Editing a nanobody against an HNH endonuclease

The target is an HNH endonuclease from Burkholderiaceae, possibly a single domain of it: MHETPNPLHARIARQIAEREAALSPLRACALATESTSARSRILLTVALLDQELAGWKIVAARIEQAAMLEPRTHRAIRMPVLR

The starting nanobody, numbered sequentially along its chain like the target, is: QVQLVESGGGLVQAGASLRLSCAASGSFSSFGVYAMGWYRQAPGKQRELVAAIDWDSGGTNYADSVKGRFTISRDRAKNMVYLQMNSLKPEDTAVYYCNFAVLRSSGFEISWGQGTQVTVSS

Here is the predicted structure of the unmutated complex.
């Protein structure tokens, strides 16, 4: 059995990366948009993504903290192999 | 720092109307692109944007699921935002959140309200 990356950590990292990648162009779009209705929608979409990103960062920090505080992590627990 | 307090939620029957209010307090003195909006979060679902209003111009935007039934408005003198919700459906059941966002060259300022429950029974 080969060692697999932690799938939970990988999923969390992907959620963070996707939102970070989306935020930069949306912020630029909000600055460039002349339509006030489109601008307000874009700005509030940025606000929602920012909240989601903060939430995923909290989840990531909790998982990292739990790994530091619980050195025993069940060694008999095996992660399913994903294809 | 802007604080937001929602009110006006409750339990109503399908077809009824409710008006949500959001009071903003604190400092609004910084200039920028200002927007306020209403979001909702139903149990087990992600929070979604329902309606948005550009603070300066009053330009509005709505989610497709509420167009024609919900109206966002603001009173700049009182620092209030409202959501008039007509023809309510059980699918509108959610916690409704007010949000304030400002885009400046230096970044975003974002504030969320604590939410108000809207429950629509069939």
């Amino acid at each position: 059995m080969h060692e697999t990356p932690n799938p939970l950590h990988a999923r969390i990292a992907r959620q963070i990366a996707e939102r970070e990648a989306a935020l930069s162009p949306l912020r630029a779009c909000a600055l460039a948009t002349e339509s006030t209705s489109a601008r307000s929608r874009i700005l509030l979409t940025v606000a929602l993504l920012d909240q989601e990103l903060a939430g995923w960062k909290i989840v990531a920090a909790r998982i990292e903290q739990a790994a530091m505080l619980e050195p025993r992590t069940h060694r008999a627990i095996r992660m399913p192999v994903l294809r | 720092q802007v604080q937001l307090v929602e009110s006006g939620g409750g339990l109503v029957q399908a077809g009824a109307s409710l008006r949500l209010s959001c009071a903003a307090s604190g400092s609004f003195s910084s200039f920028g692109v200002y927007a306020m909006g209403w979001y909702r979060q139903a149990p087990g679902k992600q929070r979604e944007l329902v309606a948005a209003i550009d603070w300066d111009s009053g330009g509005t935007n709505y989610a497709d699921s509420v167009k024609g039934r919900f109206t966002i408005s603001r009173d700049r003198a009182k620092n209030m935002v409202y959501l008039q919700m007509n023809s309510l459906k059980p699918e509108d059941t959610a916690v409704y959140y007010c949000n304030f966002a400002v885009l400046r060259s230096s970044g975003f300022e974002i504030s969320w309200g604590q939410g108000t429950q809207v429950t629509v029974s069939s």

Nothing here is measured; every structure and outcome is a computed prediction.

The first mutant alters the binder by F31S/A52V/S57R, and its predicted grip on the target tightens. In CDR2, S57 hydrogen-bonds to target T36 and rests against it. R57 still lies against T36 but also hydrogen-bonds to the backbone of target loop residues T33 and E34. A long hydrogen-bond donor plausibly suits this loop, even though it lies along the like-charged target R39. Binder V52 keeps alanine's contact with target L44 but loses S40, and binder position 31 has no steady contact either way. The pose shifts too: binder V33 gains target L31 and L43, while binder Y39 loses a hydrogen bond to the target backbone. Credit belongs to the edits as a group, and this mutant becomes the working design, the baseline for comparison.

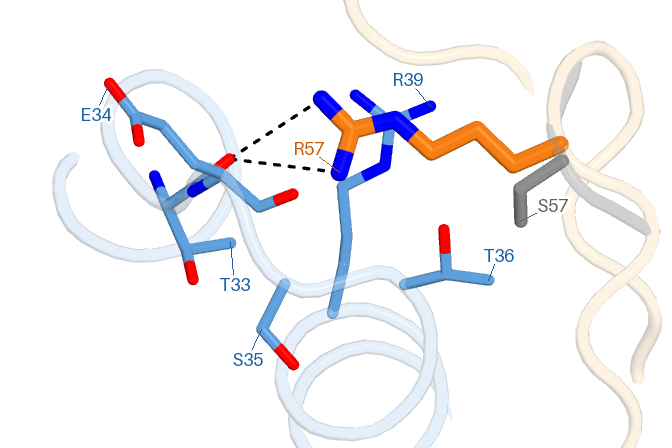
S57R near target T33, E34, T36 and R39, with the old binder laid onto the new pose, the old side chain gray, the new one orange and target residues blue. These views use one predicted model apiece and draw its polar contacts as dashes; only those that persist from model to model count as bonds in the text.

Applied to the working design, D56N/G59K/T60I is predicted to disfavor binding. These CDR2 positions originally only graze target T36, R39 and S40. The mutant docks differently, with K59 hydrogen-bonding to the backbone of target L31 and touching A32 and E34, while binder N56 and I60 find no steady partner. Removing an acid and adding a base near the positive target R39 may be the cost. The edits are dropped.

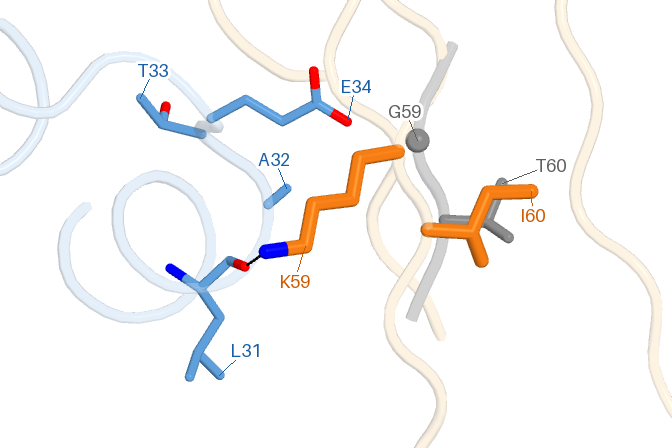
G59K/T60I with target L31, A32, T33 and E34, the old binder laid onto the new pose.

For the D54S/N61F/F108V mutant, we'd expect weaker binding than the working design's. No reliable pose emerges, so we can only consider what is removed. Binder D54 forms a salt bridge with target R39, N61 hydrogen-bonds to target S40, and F108 lies against target V46 and D50. Serine cannot supply aspartate's charge, which is one plausible cause among three simultaneous changes. The working design stays.

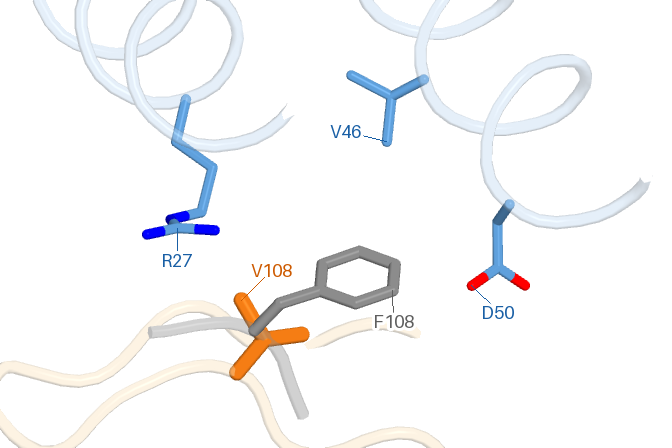
F108V by target R27, V46 and D50, the mutant laid onto the earlier pose.

The V33A/R104T/G107E edits sharply reduce predicted affinity, again leaving no dependable pose. Binder V33, in CDR1, nestles among target A30, L31, R39 and L43, and alanine would fill less of that largely nonpolar patch. In CDR3, R104 has a backbone hydrogen bond to target R27, which G107 just brushes. The smaller residue at 33 is a reasonable but unproven suspect, and nothing is kept.

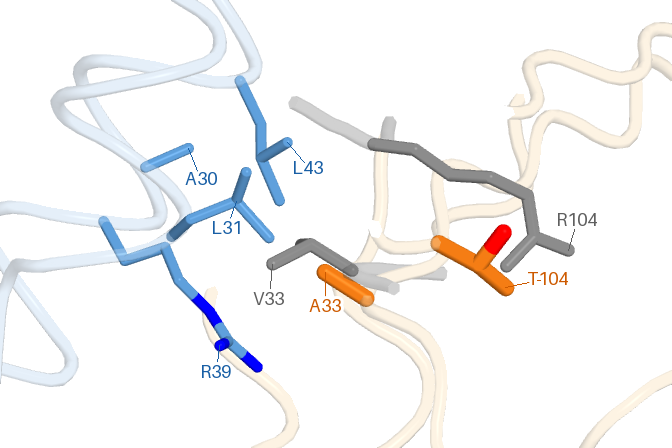
V33A/R104T with target A30, L31, R39 and L43, the mutant laid onto the earlier pose.

Altering the binder by V33F/S105H/G107L loosens its modelled grip. In a different pose, F33 retains target R39 and L43 but trades A30 and L31 for T36 and S40. Binder H105 and L107 lose the faint contacts their predecessors make around target R27. The ring may be too bulky to sit as valine does, though the CDR3 edits could also move the binder. We set this mutant aside.

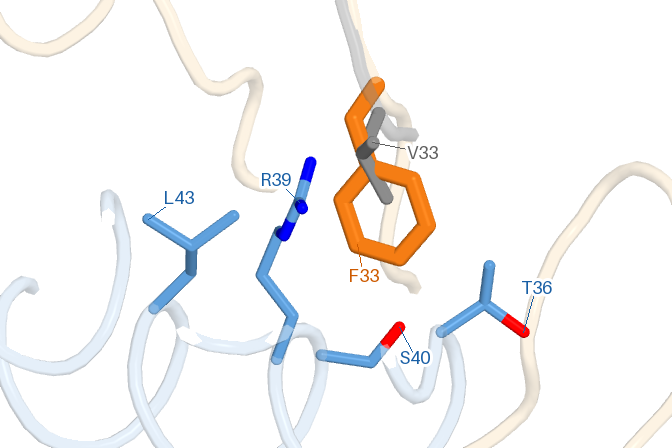
V33F among target T36, R39, S40 and L43, the old binder laid onto the new pose.

In the working design, M36P/F100R/F108G favors binding in the prediction. Binder positions 36 and 100 have no steady target contact before or after, and G108 gives up phenylalanine's contacts with target V46 and D50, merely skimming R27. Elsewhere, binder I110 gains target D50 and binder Y39 gains Q51, while the hydrogen bonds from N61 to the S40 side chain and from R104 to R27 disappear. These exchanges do not readily explain the gain; proline's rigidity or glycine's flexibility may help the CDRs settle. All three edits carry forward.

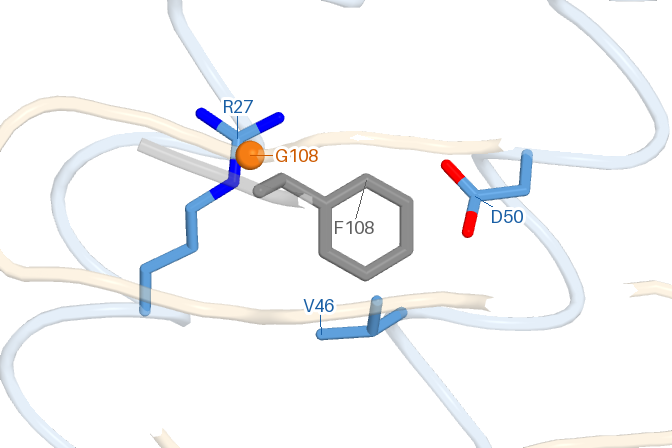
F108G beside target R27, V46 and D50.

With D54S/G108P/I110L, we'd expect far weaker binding than the working design's, and the mutant has no trustworthy pose. Serine again removes the charge that pairs binder position 54 with target R39. Proline also restricts a CDR3 backbone that glycine leaves flexible, and leucine reshapes the side chain resting on target D50. Both mutants carrying D54S lose ground, which suggests the salt bridge matters without isolating it. The edits are discarded.

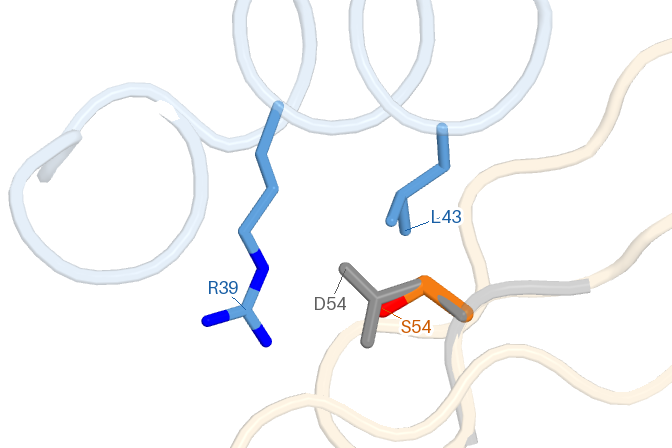
D54S near target R39 and L43, the mutant laid onto the earlier pose.

The S105N edit is about neutral for predicted affinity. Serine in this CDR3 position hardly reaches target L31, whereas asparagine rests against it. A polar amide probably gains little from touching leucine, so a fuller contact need not be a useful one. The working design keeps S105.

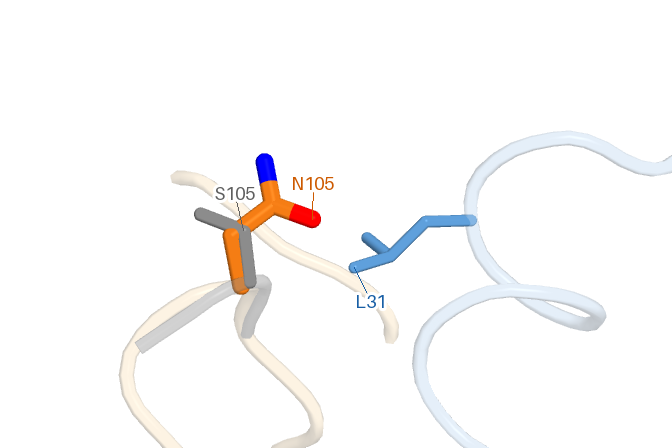
S105N next to target L31.

The binder is next altered by R104L, and its computed grip stays much as it was. Arginine and leucine both make only glancing contact with target R27 and L31. Swapping a charged side chain for a nonpolar one to so little effect suggests that this position lies at the fringe of the interface. R104 remains.

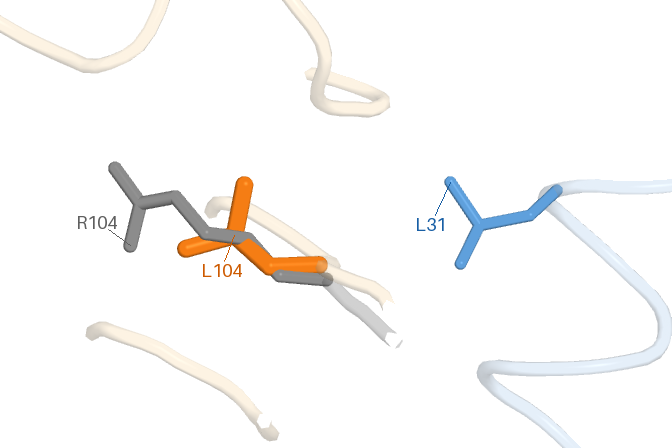
R104L next to target L31.

Applied to the working design, V33A/R57F/S105V strongly disfavors predicted binding and yields no credible pose. Alanine again shrinks the binder side chain that meets target L31, R39 and L43. Phenylalanine cannot donate the hydrogen bonds that R57 offers the target's T33 and E34 backbone. Either loss could be responsible, while binder position 105, hardly touching target L31, seems a less likely cause. None is adopted.

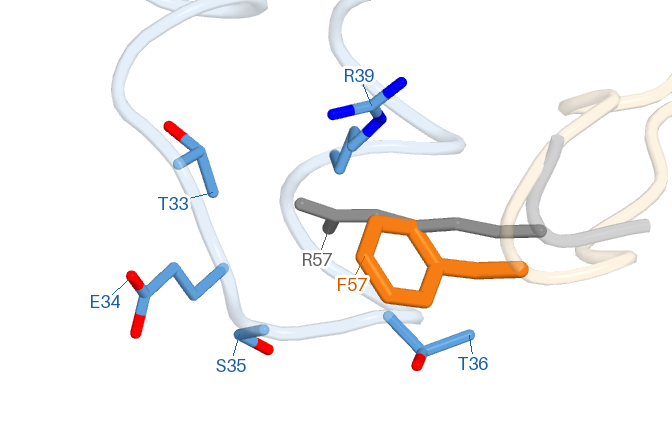
R57F near target T33, E34, T36 and R39.

For the L103P mutant, we'd expect weaker binding than the working design's. Binder L103, in CDR3, sits against target R27, L43 and V46, whereas proline only brushes R27 and D50. CDR2 contacts change too: T60 and N61 pick up target S40 and R41, but R57 loses T36 and N61 loses its hydrogen bond to the S40 backbone. This single edit suggests that leucine's nonpolar reach matters, although proline may also distort the loop. Leucine stays.

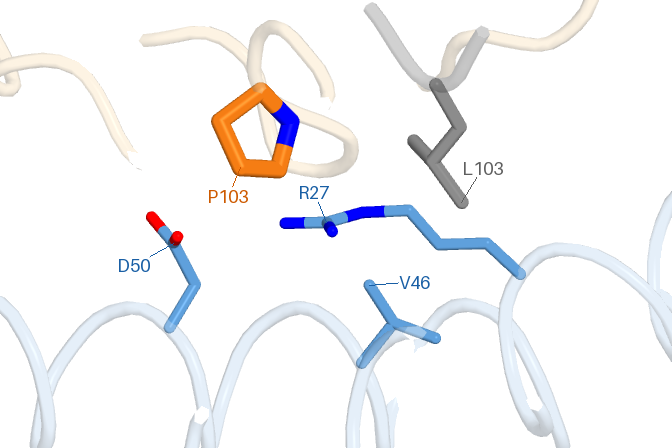
L103P with target R27, V46 and D50, the old binder laid onto the new pose.

The N61G edit enhances predicted affinity. Binder N61 hydrogen-bonds to the backbone of target S40 and presses against L44, while glycine retains only a light touch on L44. Contacts alone do not explain this result. Perhaps asparagine crowds the helix, or its hydrogen bond fails to repay the cost of shedding water beside a leucine. G61 joins the working design.

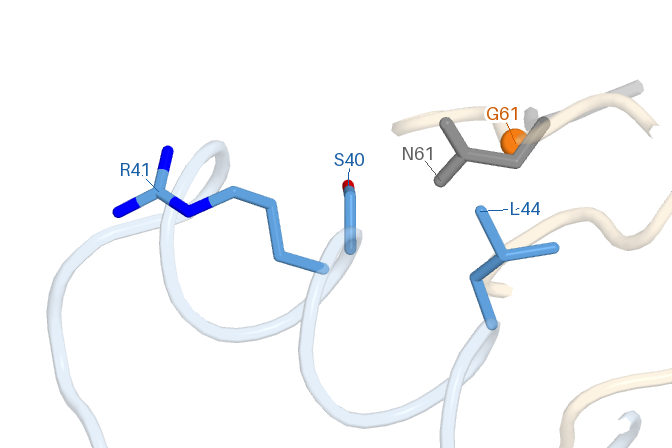
N61G beside target S40, R41 and L44.

Altered by V33F/D56E/G61N, the binder has a much looser predicted grip. On paper the contacts look richer: F33 adds target A30 to valine's partners, E56 forms a salt bridge with target R39, and N61 regains its hydrogen bond to the S40 backbone. However, binder L103 loses target L43, and restoring asparagine undoes a favorable edit. Bulk at 33 and 61 may keep the binder from seating well, whatever contacts it adds. The working design is unchanged.

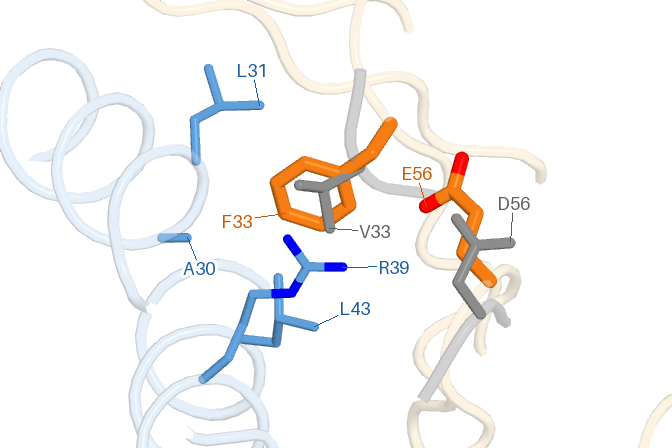
V33F/D56E with target A30, L31, R39 and L43.

On its own, R57S is predicted to disfavor binding strongly. Binder R57 hydrogen-bonds to the backbone of target T33 and E34 and lies along E34, T36 and R39, whereas serine touches only S35, with a backbone hydrogen bond. Binder D56 gains a salt bridge to target R39, and I110 loses target D50. This edit isolates position 57, and arginine's reach into the loop appears to far outweigh any repulsion from R39. Arginine is retained.

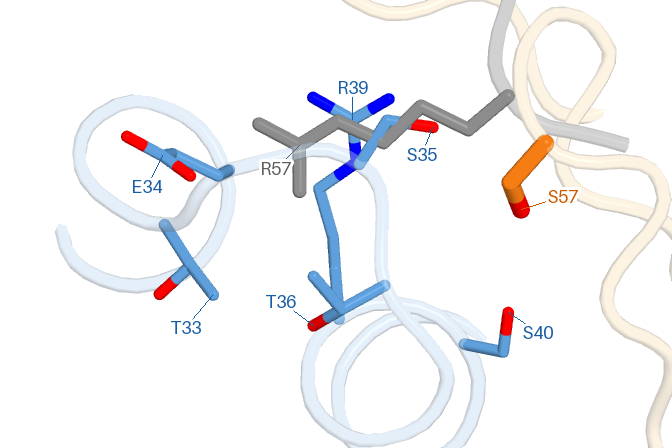
R57S beside target T33, E34, S35, T36 and R39.

For P36M/R57S/G61N, we'd expect binding far weaker than the working design's, and no convincing pose is found. All three edits restore starting residues. Serine forfeits the hydrogen bonds to the target's T33 and E34 backbone, and asparagine puts a side chain back beside target L44. Since the single edits already favor R57 and G61, we learn little about binder P36, which has no steady target contact. The reversions are not kept.

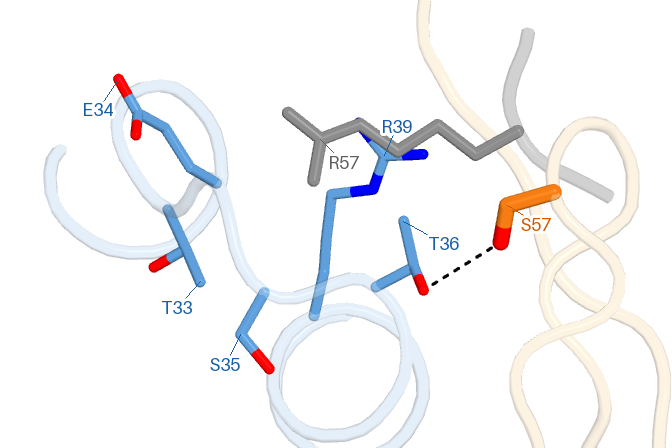
R57S near target T33, E34, S35, T36 and R39.

The R57T/G61A/G107R edits greatly reduce predicted affinity and leave the pose unresolved. Threonine, like serine, is probably too short to reach the target loop as R57 does. Alanine adds a methyl group near target L44, and R107 would bring a positive charge toward target R27. Losing R57 could suffice, so the other two edits cannot be judged separately. All are dropped.

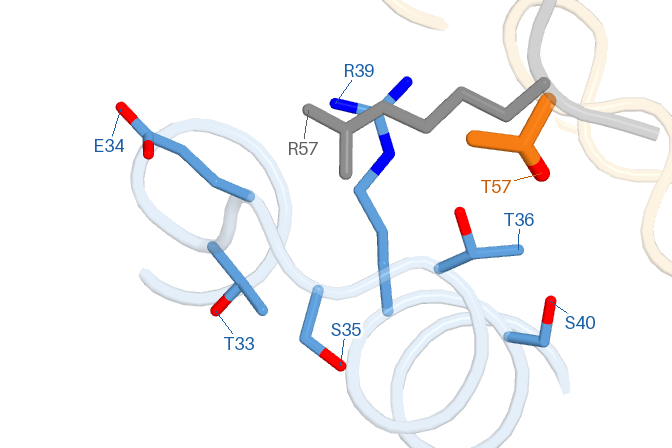
R57T near target T33, E34, T36, R39 and S40.

Changing the binder by D54I/R57K/G107E greatly loosens its modelled grip, with no reliable pose. Isoleucine might suit target L43 but cannot replace the salt bridge from binder D54 to target R39. Lysine keeps the charge at 57 but lacks arginine's flat group of hydrogen-bond donors. E107 could in principle pair with target R27, yet does not rescue the combination. Lysine is not tested alone, and the working design stands.

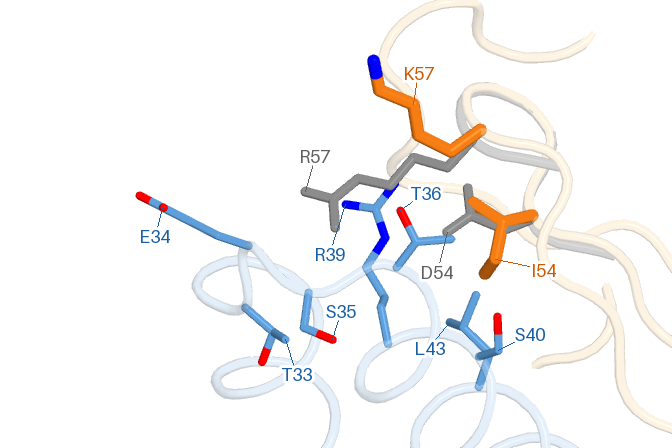
R57K/D54I with target T33, E34, R39 and L43, the mutant laid onto the earlier pose.

Applied to the working design, R100F/L103Q/G108F heavily disfavors predicted binding, and no pose can be trusted. Glutamine puts a polar group where binder L103 meets target R27 and the nonpolar L43 and V46. The two phenylalanines reverse part of an earlier favorable set, at positions with little or no target contact. The result fits a need for leucine at 103 without proving it, and these edits are left out.

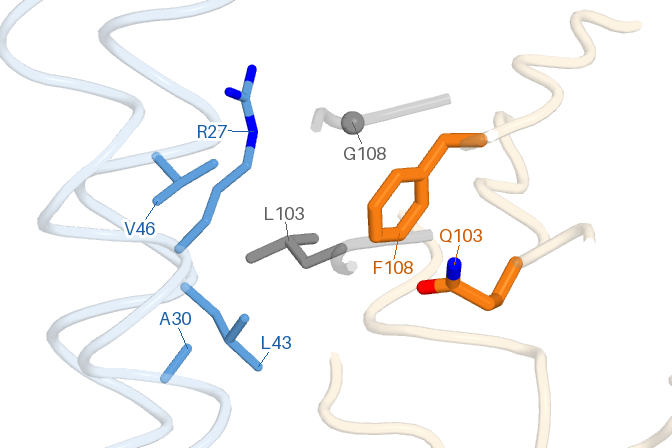
L103Q/G108F with target R27, A30, L43 and V46, the mutant laid onto the earlier pose.

The best design overall carries F31S/M36P/A52V/S57R/N61G/F100R/F108G. It has a confidently modelled interface and is predicted to bind far better than the start.

Its sequence is: QVQLVESGGGLVQAGASLRLSCAASGSFSSSGVYAPGWYRQAPGKQRELVAVIDWDRGGTGYADSVKGRFTISRDRAKNMVYLQMNSLKPEDTAVYYCNRAVLRSSGGEISWGQGTQVTVSS

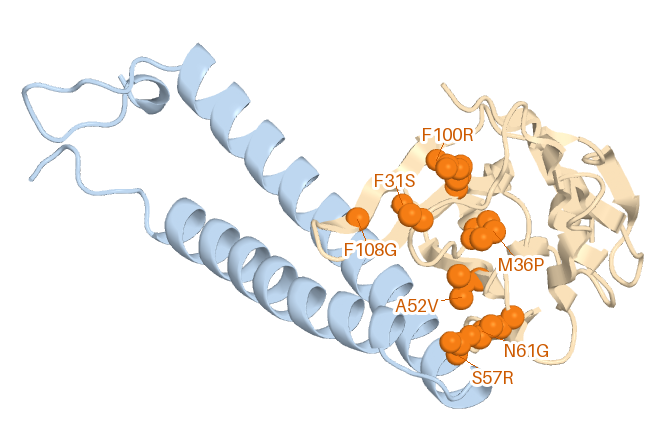
The final complex, with the target pale blue, the binder pale orange and side chains that differ from the start as orange spheres.

The predictions favor a binder that covers the target's nonpolar helical surface with modest aliphatic side chains and anchors the neighboring loop with arginine. The clearest preferences come from single edits: binder R57 for the backbone of target T33 and E34, L103 for target R27, L43 and V46, and glycine rather than asparagine at 61, beside target L44. Combined edits suggest keeping binder D54 paired with target R39, and V33 against target L31, R39 and L43.

Around this core, binder A35 meets target L43, V52 meets L44, and framework L49 covers L44, A47 and L48. Binder I110 meets target D50, while framework Y39, R47 and W112 gather at target Q51. These contacts are not tested individually, and binder S31, P36, R100 and G108 are supported only within their groups. Binder positions 104 and 105 tolerate the single edits tried.

The predictions argue against shortening R57, putting proline at 103 or restoring asparagine at 61. More tentatively, they disfavor removing the acid at 54, making 103 polar, or replacing V33 with something much smaller or larger. On this target, they favor side chains that fit their patch over those that simply add contacts.